# Reshaping an antibody against a bacterial acyltransferase

The surface this antibody covers is mostly oily: a cluster of phenylalanines and aliphatic side chains spread over a helix, strands and loops, with polar groups along its edge. It belongs to UDP-3-O-(3-hydroxymyristoyl)glucosamine N-acyltransferase from a Bacteroidales bacterium, and the sequence may represent just one domain. All structures and outcomes here were computed, and none was tested experimentally.

Target: MEFTAPQIADFIQGTIVGDPSVKVKSFSKIEEGQPGTLSFLSNPKYNQYIYDCNASVILVNKDFEPEKEVKGTLIKVENAY

Starting antibody Fv: VH: EVQLQQSGPELEKPGASVKISCKASGYTLTLAKMNWVKQSNGKSLEWIGNILPEINRTSYNQKFKGRATLTVDKSSSTAYMQLKSLTSEDSAVYYCARTFDLIPALAYWGQGTTLTVSS VL: DIQMTQSPASLSASVGETVTITCRASKNIEYGLAWYQQKQGKSPQLLVYNADNLEEGVPSRFSGSGSGTQFSLKINSLQPEDFGSYYCQHTKGSVHTFGGGTKLEIK

Predicted structure:
Amino acid sequence: MEFTAPQIADFIQGTIVGDPSVKVKSFSKIEEGQPGTLSFLSNPKYNQYIYDCNASVILVNKDFEPEKEVKGTLIKVENAY
Amino acid sequence: EVQLQQSGPELEKPGASVKISCKASGYTLTLAKMNWVKQSNGKSLEWIGNILPEINRTSYNQKFKGRATLTVDKSSSTAYMQLKSLTSEDSAVYYCARTFDLIPALAYWGQGTTLTVSS
Amino acid sequence: DIQMTQSPASLSASVGETVTITCRASKNIEYGLAWYQQKQGKSPQLLVYNADNLEEGVPSRFSGSGSGTQFSLKINSLQPEDFGSYYCQHTKGSVHTFGGGTKLEIK
Repeated sequence: MEFTAPQIADFIQGTIVGDPSVKVKSFSKIEEGQPGTLSFLSNPKYNQYIYDCNASVILVNKDFEPEKEVKGTLIKVENAY
Repeated sequence: EVQLQQSGPELEKPGASVKISCKASGYTLTLAKMNWVKQSNGKSLEWIGNILPEINRTSYNQKFKGRATLTVDKSSSTAYMQLKSLTSEDSAVYYCARTFDLIPALAYWGQGTTLTVSS
Repeated sequence: DIQMTQSPASLSASVGETVTITCRASKNIEYGLAWYQQKQGKSPQLLVYNADNLEEGVPSRFSGSGSGTQFSLKINSLQPEDFGSYYCQHTKGSVHTFGGGTKLEIK
């Protein structure tokens, strides 16, 4: 089953940054991200993996500010209050 | 296959608190929300709220905000709903229910937990 | 919050009949609507998600339709196992409310 970036953003209540037309079919770890997958980056220790990640959509904390270009579409989410 | 097992029946007095558990099994790496639903007199369903464990994000029905607290213990794959300041109107069956992947509909349901609040 | 108005509240029908249950949302929810069936003494079970997608294992005599604010669940050629209660739920945004339910009884 495929999901679009807007569908993911509505599900997780996040904000899209980048191409909203991308789609994903499955999940991947940030260090193993592939086209058509969704990856999650929550631990700052793993921040450097995002720049080589090929996932089509990457979930990041709202406060995440990329220092370099990121390949996939970002969805920024707030941590739980 | 995902299975949800809830804790057993609860009998409480007005003013008390209760904590109901929901253990998930057959779980794989996915983003899924655990929801809680109240059913009074075997009729109406009321959505209490949900939790997204990966970011500990909760959303609540305004009716239950401040009285219900949703948590998850990721190490045991167990979700909890705590309901405080109980009244007789809280007597109901409470379900946990889980989404499948990023589909927001409730694909998996626990067996229900009966709560009786009486003086 | 988005309110869901489900009708009818109760419905009597015979085996073999076709019935339609409706839900109206107070605001545009696009396709964010689910339908559930609950048989006496059992937990609810998902029938339809995203307005018109049948959950795996649900008989094809069930179908969902609609978008925006108007939605329907149709059951063709009712079977004895179809009697019970039906609920819609909107799934748009962060708060997901249920309709009031429809009890489907044998005539």

Heavy-chain residues carry the prefix H:, light-chain residues L:, and target residues none. Numbering is sequential along each chain.

At the start, H:Leu102 in CDR-H3 lay against Phe3, Ile8, Phe11 and Phe27. H:Ile55 in CDR-H2 touched Ile12, Phe40 and Val77 and made a backbone hydrogen bond with Ala80, while CDR-L3 met Asp10 and Gln13. Each trial altered the best design so far, called the reference.

## Trial 1: H:Glu54→Val + H:Leu102→Trp + L:Gly93→Ser

The modelled interface deteriorated sharply. H:Glu54 had rested on Phe40, H:Leu102 had sat in the aromatic cluster, and L:Gly93 had hydrogen-bonded to Asp10 through its backbone. The variant could not be placed reliably on the target. Tryptophan may have been too bulky, but any of the three changes could have been responsible.

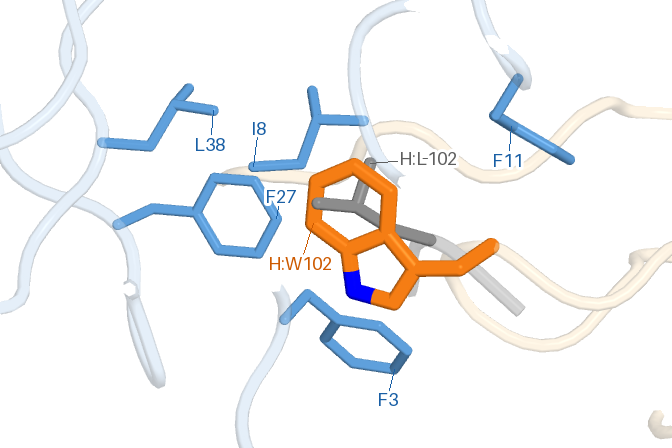
H:Leu102→Trp beside Phe3, Ile8, Phe11 and Phe27, with the old side chain gray, the new one orange and target residues blue. In every panel, a dashed line is a polar contact in that particular model; the description keeps to bonds found in a majority of the models.

## Trial 2: H:Asn56→Gly + H:Arg57→Lys

The modelled interface held about level. H:Gly56 only grazed Ala80, where asparagine had packed, and H:Lys57 leaned on Gln13 without arginine's hydrogen bonds to the Ile12 and Glu78 backbones. H:Pro53 and H:Lys74 picked up Tyr81, while CDR-L3 lost contacts with Asp10 and Gln13. Gains and losses apparently cancelled, and the reference stayed.

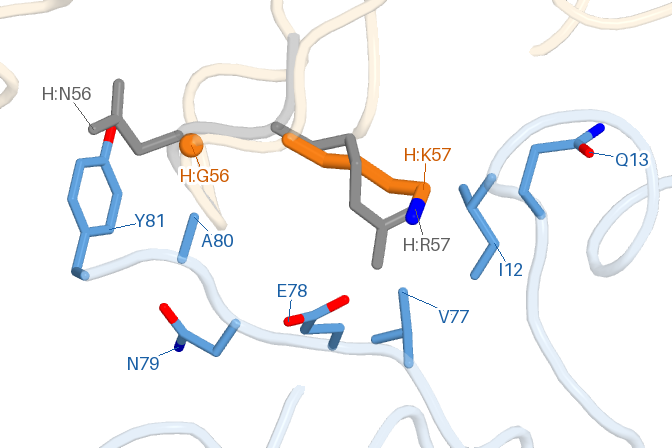
H:Arg57→Lys and H:Asn56→Gly near Ile12, Gln13 and the stretch from Val77 to Tyr81.

## Trial 3: H:Leu31→Trp + H:Asn56→Gly + H:Arg57→Gln

This combination improved the modelled interface greatly and became the reference. In CDR-H1, leucine had reached only Phe27, whereas H:Trp31 spread across Ile12, Phe27, Phe40 and Leu59. A broad, flat ring is a natural partner for such a hydrophobic patch.

H:Gln57 kept the hydrogen bond to the Ile12 backbone and traded the one to Glu78 for one to Gln13, which H:Ser59 now also bonded. As in trial 2, H:Gly56 came with a backbone hydrogen bond from H:Pro53 to Tyr81. Since that trial had been neutral, tryptophan and glutamine seem the likelier contributors, though their shares could not be separated.

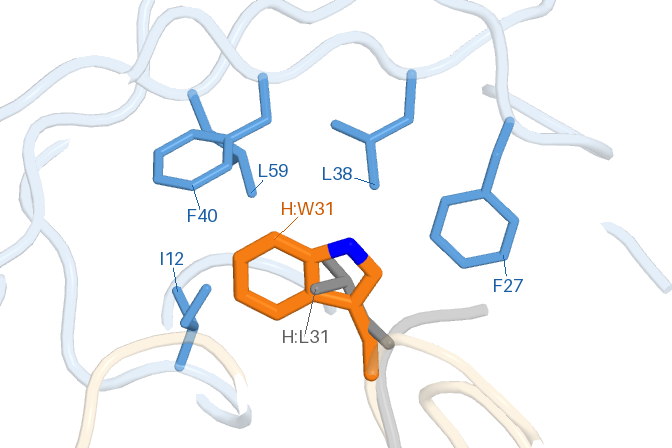
H:Leu31→Trp among Ile12, Phe27, Leu38, Phe40 and Leu59.

## Trial 4: H:Ile55→Pro + H:Asp101→Pro + L:Ser94→Glu

A steep deterioration of the modelled interface followed, with no dependable binding pose. The changes hit H:Ile55 with its packing and its bond to Ala80, H:Asp101 against Phe27, and L:Ser94, which had hydrogen-bonded to Gln13. Proline restricts the backbone and could have distorted either heavy-chain loop.

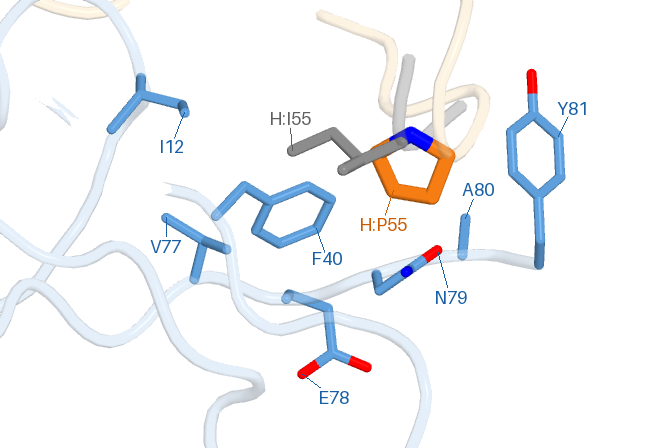
H:Ile55→Pro, laid onto the earlier design's pose, near Ile12, Phe40, Val77 and Ala80.

## Trial 5: H:Pro104→Met

Here the modelled interface deteriorated. Methionine touched Phe11 just as proline had, and H:Leu52 joined it there. However, H:Thr99 left Phe11, and the hydrogen bonds from H:Pro53 to Tyr81 and H:Ser59 to Gln13 disappeared. Proline's rigidity may have held CDR-H3 in a shape that seated the other loops well.

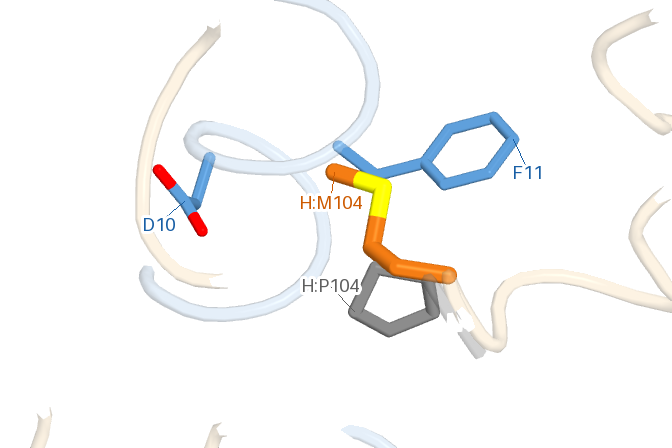
H:Pro104→Met next to Asp10 and Phe11.

## Trial 6: H:Gln57→Met + H:Ser59→Gly

The pair made the modelled interface deteriorate. H:Met57 packed on Ile12 but lacked glutamine's hydrogen bonds to that residue's backbone and to Gln13. H:Gly59 had no hydroxyl to offer Gln13, and the H:Pro53 bond to Tyr81 also went. At this polar edge, hydrophobic contact seems to have been a poor substitute for hydrogen bonding.

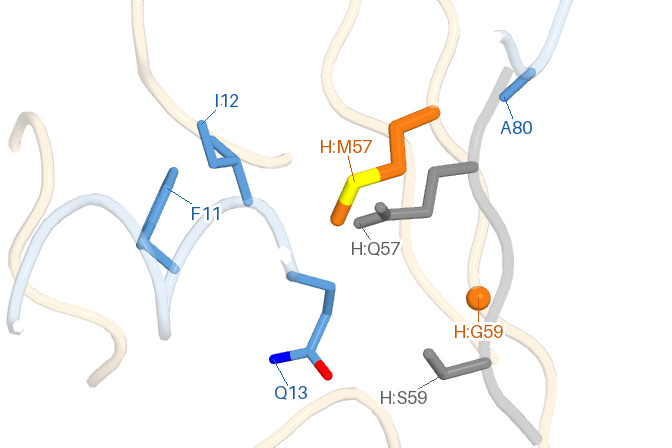
H:Gln57→Met and H:Ser59→Gly near Phe11, Ile12, Gln13 and Ala80.

## Trial 7: H:Leu102→Phe

With this single change the modelled interface improved, giving a new reference. H:Phe102 retained leucine's contacts with Phe3, Ile8, Phe11 and Phe27 and extended to Ile12 and Leu38. The larger, wholly nonpolar ring probably filled the hollow more completely, outweighing the loss of contact between H:Asp101 and Phe27.

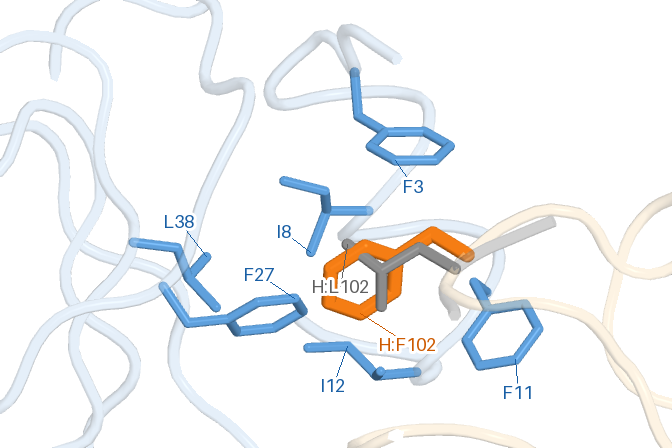
H:Leu102→Phe among Phe3, Ile8, Phe11, Ile12, Phe27 and Leu38.

## Trial 8: H:Ala32→Ser + H:Phe100→Leu

The modelled interface improved, and both changes were carried forward. H:Ala32 had made no lasting contact and H:Phe100 had only brushed Met1; their replacements each just grazed Phe11. Elsewhere, H:Asp101 shifted from Phe3 to Phe27, and the framework residue H:Lys74 settled against Tyr81. The direct contacts do not explain the gain, which may have come from a subtle repositioning of the loops.

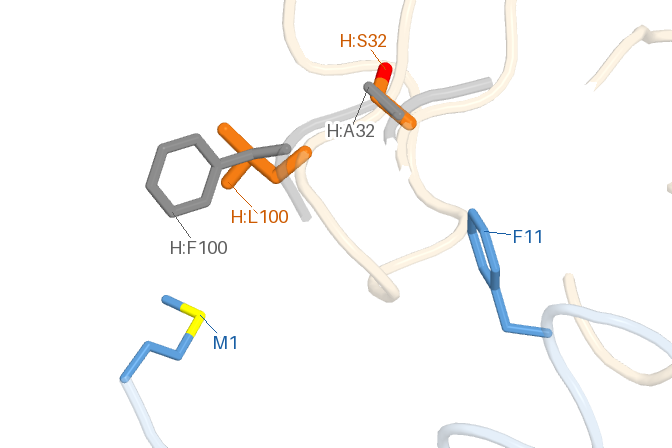
H:Phe100→Leu and H:Ala32→Ser with Met1 and Phe11.

## Trial 9: H:Gly56→Ile + L:Gly93→Ile

Replacing these glycines caused the modelled interface to deteriorate. Neither isoleucine found a steady partner. The backbone bond from L:Gly93 to Asp10 vanished, as did the contacts of H:Pro53 and H:Lys74 with Tyr81 and of L:Ser94 with Gln13. One or both loops may have needed a conformation that a branched side chain disfavors.

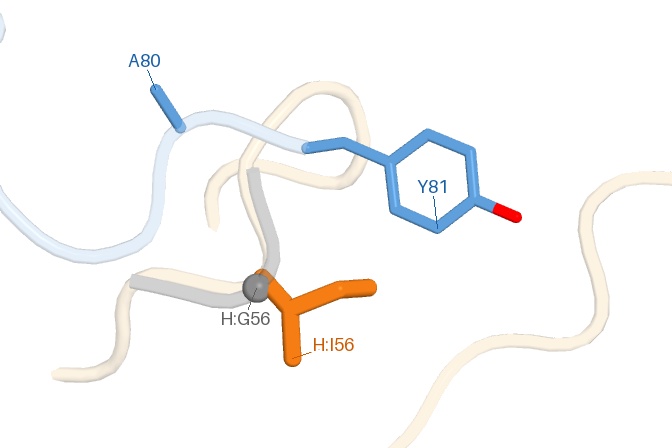
H:Gly56→Ile beside Ala80 and Tyr81.

## Trial 10: H:Ile55→Met + H:Phe102→Tyr + L:Asn50→Ile

The modelled interface deteriorated badly, leaving no trustworthy pose. L:Asn50 had had no stable contact with the target, but H:Ile55 and H:Phe102 had both been well packed. Tyrosine's hydroxyl could be costly in an oily hollow, and flexible methionine might fit less snugly than isoleucine. The trial could not distinguish these possibilities.

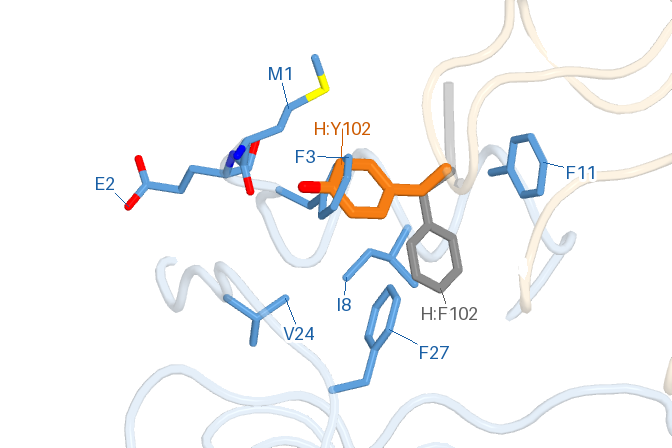
H:Phe102→Tyr, laid onto the earlier design's pose, near Phe3, Ile8, Phe11 and Phe27.

## Trial 11: H:Trp31→Leu + H:Gln57→Arg

Restoring these starting residues brought a large deterioration in the modelled interface. H:Leu31 touched Phe27, Leu38 and Leu59 but missed Phe40, and H:Phe102 lost Phe11 and Ile12. H:Arg57 formed a salt bridge with Glu78 and lay against Gln13, yet glutamine's hydrogen bonds were gone. The new charge pair evidently did not compensate, which supports the joint value of tryptophan and glutamine.

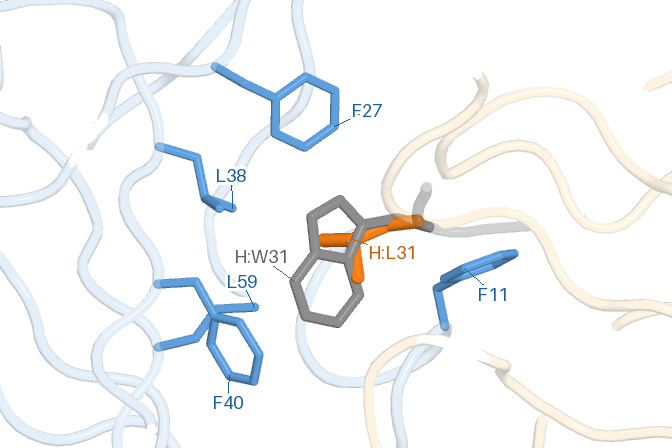
H:Trp31→Leu with Phe11, Phe27, Leu38, Phe40 and Leu59.

## Trial 12: H:Leu52→Val + H:Asp101→Glu + L:Ser94→Tyr

The modelled interface deteriorated markedly. H:Val52 lost leucine's light touch on Ile12, H:Glu101 met Phe3 instead of Phe27, and L:Tyr94 packed on Gln13 as serine had. H:Gln57 gained contacts, including a bond to the Glu78 backbone, but the backbone bonds from H:Ile55 to Ala80 and H:Pro53 to Tyr81 both broke. Loosening CDR-H2 from the target's C-terminal stretch may have been the main cost.

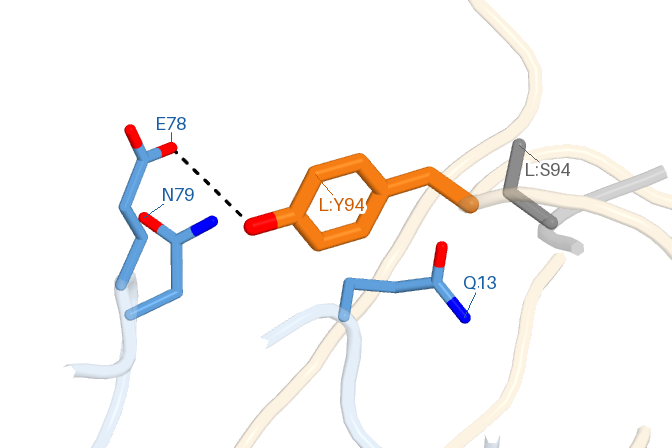
L:Ser94→Tyr near Gln13, Glu78 and Asn79.

## Trial 13: H:Trp31→Leu + H:Ile55→Leu + H:Gln57→Lys

These changes led the modelled interface to deteriorate. H:Leu31 kept Phe27 and Phe40 but not Leu59, while H:Leu55 held its bond to Ala80 and let go of Phe40. H:Lys57 rested on Gln13 without hydrogen bonding. As in trial 11, H:Phe102 lost Phe11 and Ile12, suggesting that H:Trp31 or H:Gln57 helped to seat it.

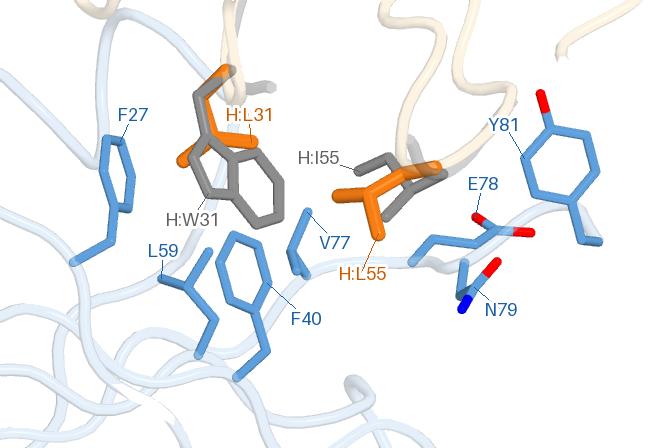
H:Ile55→Leu and H:Trp31→Leu near Phe27, Phe40, Leu59, Val77 and Asn79.

## Trial 14: H:Leu100→Lys + H:Phe102→Tyr

The deterioration in the modelled interface was severe, and no credible pose emerged. H:Leu100 had only skimmed Phe11, whereas H:Phe102 had occupied the heart of the hydrophobic cluster. Tyrosine, shared with trial 10, was the stronger suspect, although the added positive charge could also have mattered.

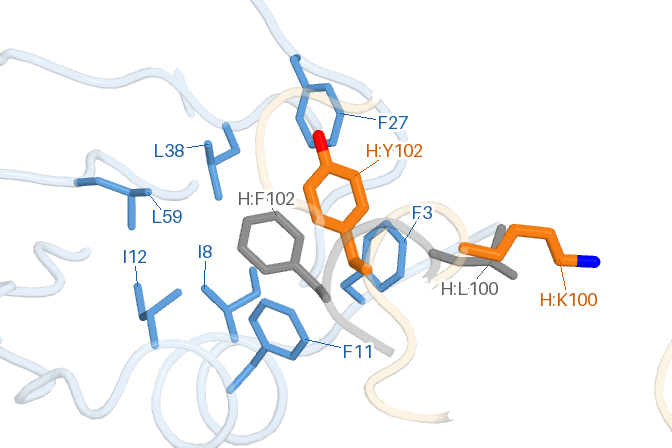
H:Phe102→Tyr and H:Leu100→Lys, laid onto the earlier design's pose, near Phe3, Phe11, Phe27 and Leu38.

## Trial 15: H:Ser59→Ala + H:Phe102→Tyr + H:Ile103→Leu

This set made the modelled interface deteriorate heavily. H:Tyr102 kept Phe3 and Leu38 but lost Ile8, Phe11, Ile12 and Phe27. H:Ala59 could not hydrogen-bond to Gln13, and H:Leu103 retained Phe3 without Met1. Tyrosine was never tested alone, but every variant carrying it fared much worse, consistent with a hollow that has no good partner for a hydroxyl.

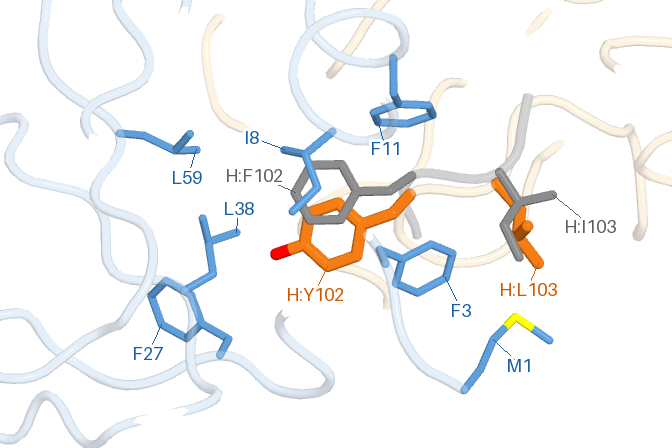
H:Phe102→Tyr and H:Ile103→Leu near Met1, Phe3, Ile8, Phe11, Phe27 and Leu38.

## Trial 16: H:Leu100→Glu

The modelled interface was essentially unchanged, so the reference kept its leucine. Glutamate, like leucine, made only glancing contact with Phe11. This position seems peripheral enough to accept a negative charge, which points further toward tyrosine as the problem in trial 14, without clearing lysine.

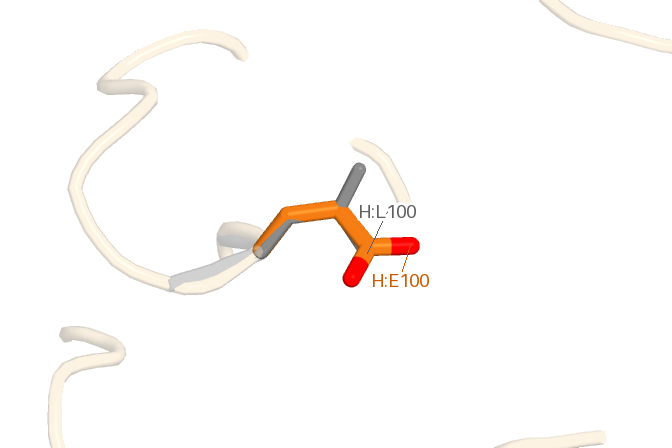
H:Leu100→Glu, with no target residue close enough to be drawn.

## Trial 17: H:Ile55→Pro

On its own, this change made the modelled interface deteriorate drastically, with no reliable pose. Isoleucine had packed against Phe40, Val77 and Asn79 and bonded backbone to backbone with Ala80. Proline has less reach, lacks a backbone NH and constrains the loop, so it probably disrupted both roles. It could by itself account for the result of trial 4.

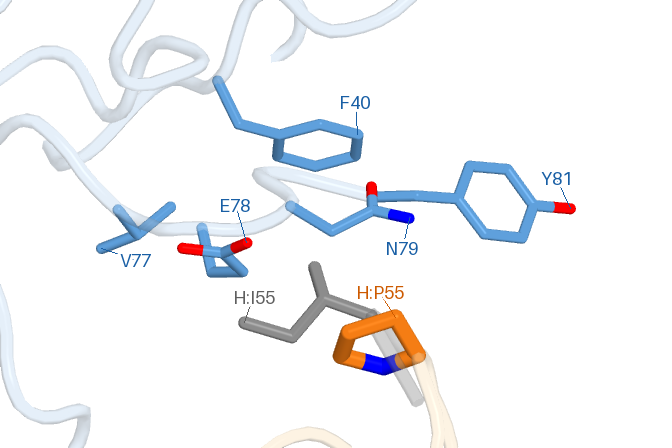
H:Ile55→Pro near Phe40, Val77, Glu78, Asn79 and Tyr81.

## The final design

The best design was the reference established in trial 8. It carried H:Leu31→Trp + H:Ala32→Ser + H:Asn56→Gly + H:Arg57→Gln + H:Phe100→Leu + H:Leu102→Phe, with the light chain unchanged. Its interface was confidently predicted and much improved over the start.

Final sequence: VH: EVQLQQSGPELEKPGASVKISCKASGYTLTWSKMNWVKQSNGKSLEWIGNILPEIGQTSYNQKFKGRATLTVDKSSSTAYMQLKSLTSEDSAVYYCARTLDFIPALAYWGQGTTLTVSS VL: DIQMTQSPASLSASVGETVTITCRASKNIEYGLAWYQQKQGKSPQLLVYNADNLEEGVPSRFSGSGSGTQFSLKINSLQPEDFGSYYCQHTKGSVHTFGGGTKLEIK

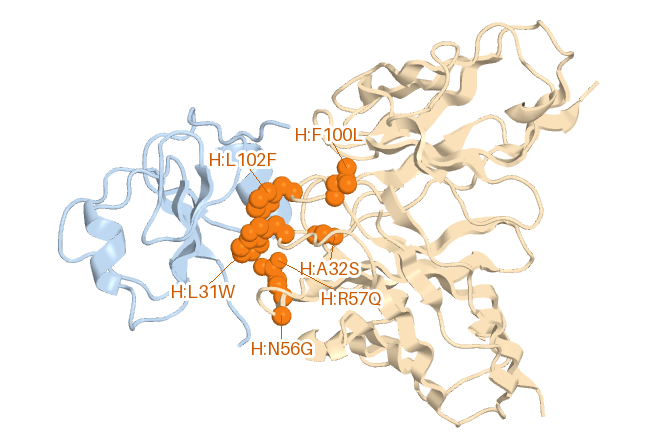
The whole final complex, with the target pale blue, the binder pale orange and side chains that differ from the start as orange spheres.

## What this target wants from a binder

The predictions favor aromatic side chains over the hydrophobic center. Phenylalanine at H:102 filled the hollow formed by Phe3, Ile8, Phe11, Ile12, Phe27 and Leu38, and it was the only improvement traced to a single change. Tryptophan at H:31 covered Phe27, Phe40 and Leu59. Around them, H:Ile103 met Met1 and Phe3, while H:Pro104 and H:Lys33 lay against Phe11.

Along the target's C-terminal stretch, the models favor isoleucine at H:55, with its backbone free to bond to Ala80, and a loop shape that lets H:Pro53 reach Tyr81, seen with glycine at H:56. At the polar edge they favor neutral hydrogen-bonding side chains, H:Gln57 and H:Ser59, facing Gln13. Asp10 was met by the backbone of L:Gly93 and a salt bridge from L:Lys92. H:100 appeared more tolerant.

The clearest changes to avoid are proline at H:55 and methionine at H:104, each unfavorable on its own. On evidence from combined changes, the predictions also disfavor tyrosine or tryptophan at H:102, a return to leucine at H:31, branched residues in place of the H:56 and L:93 glycines, and giving up the hydrogen bonds to Gln13.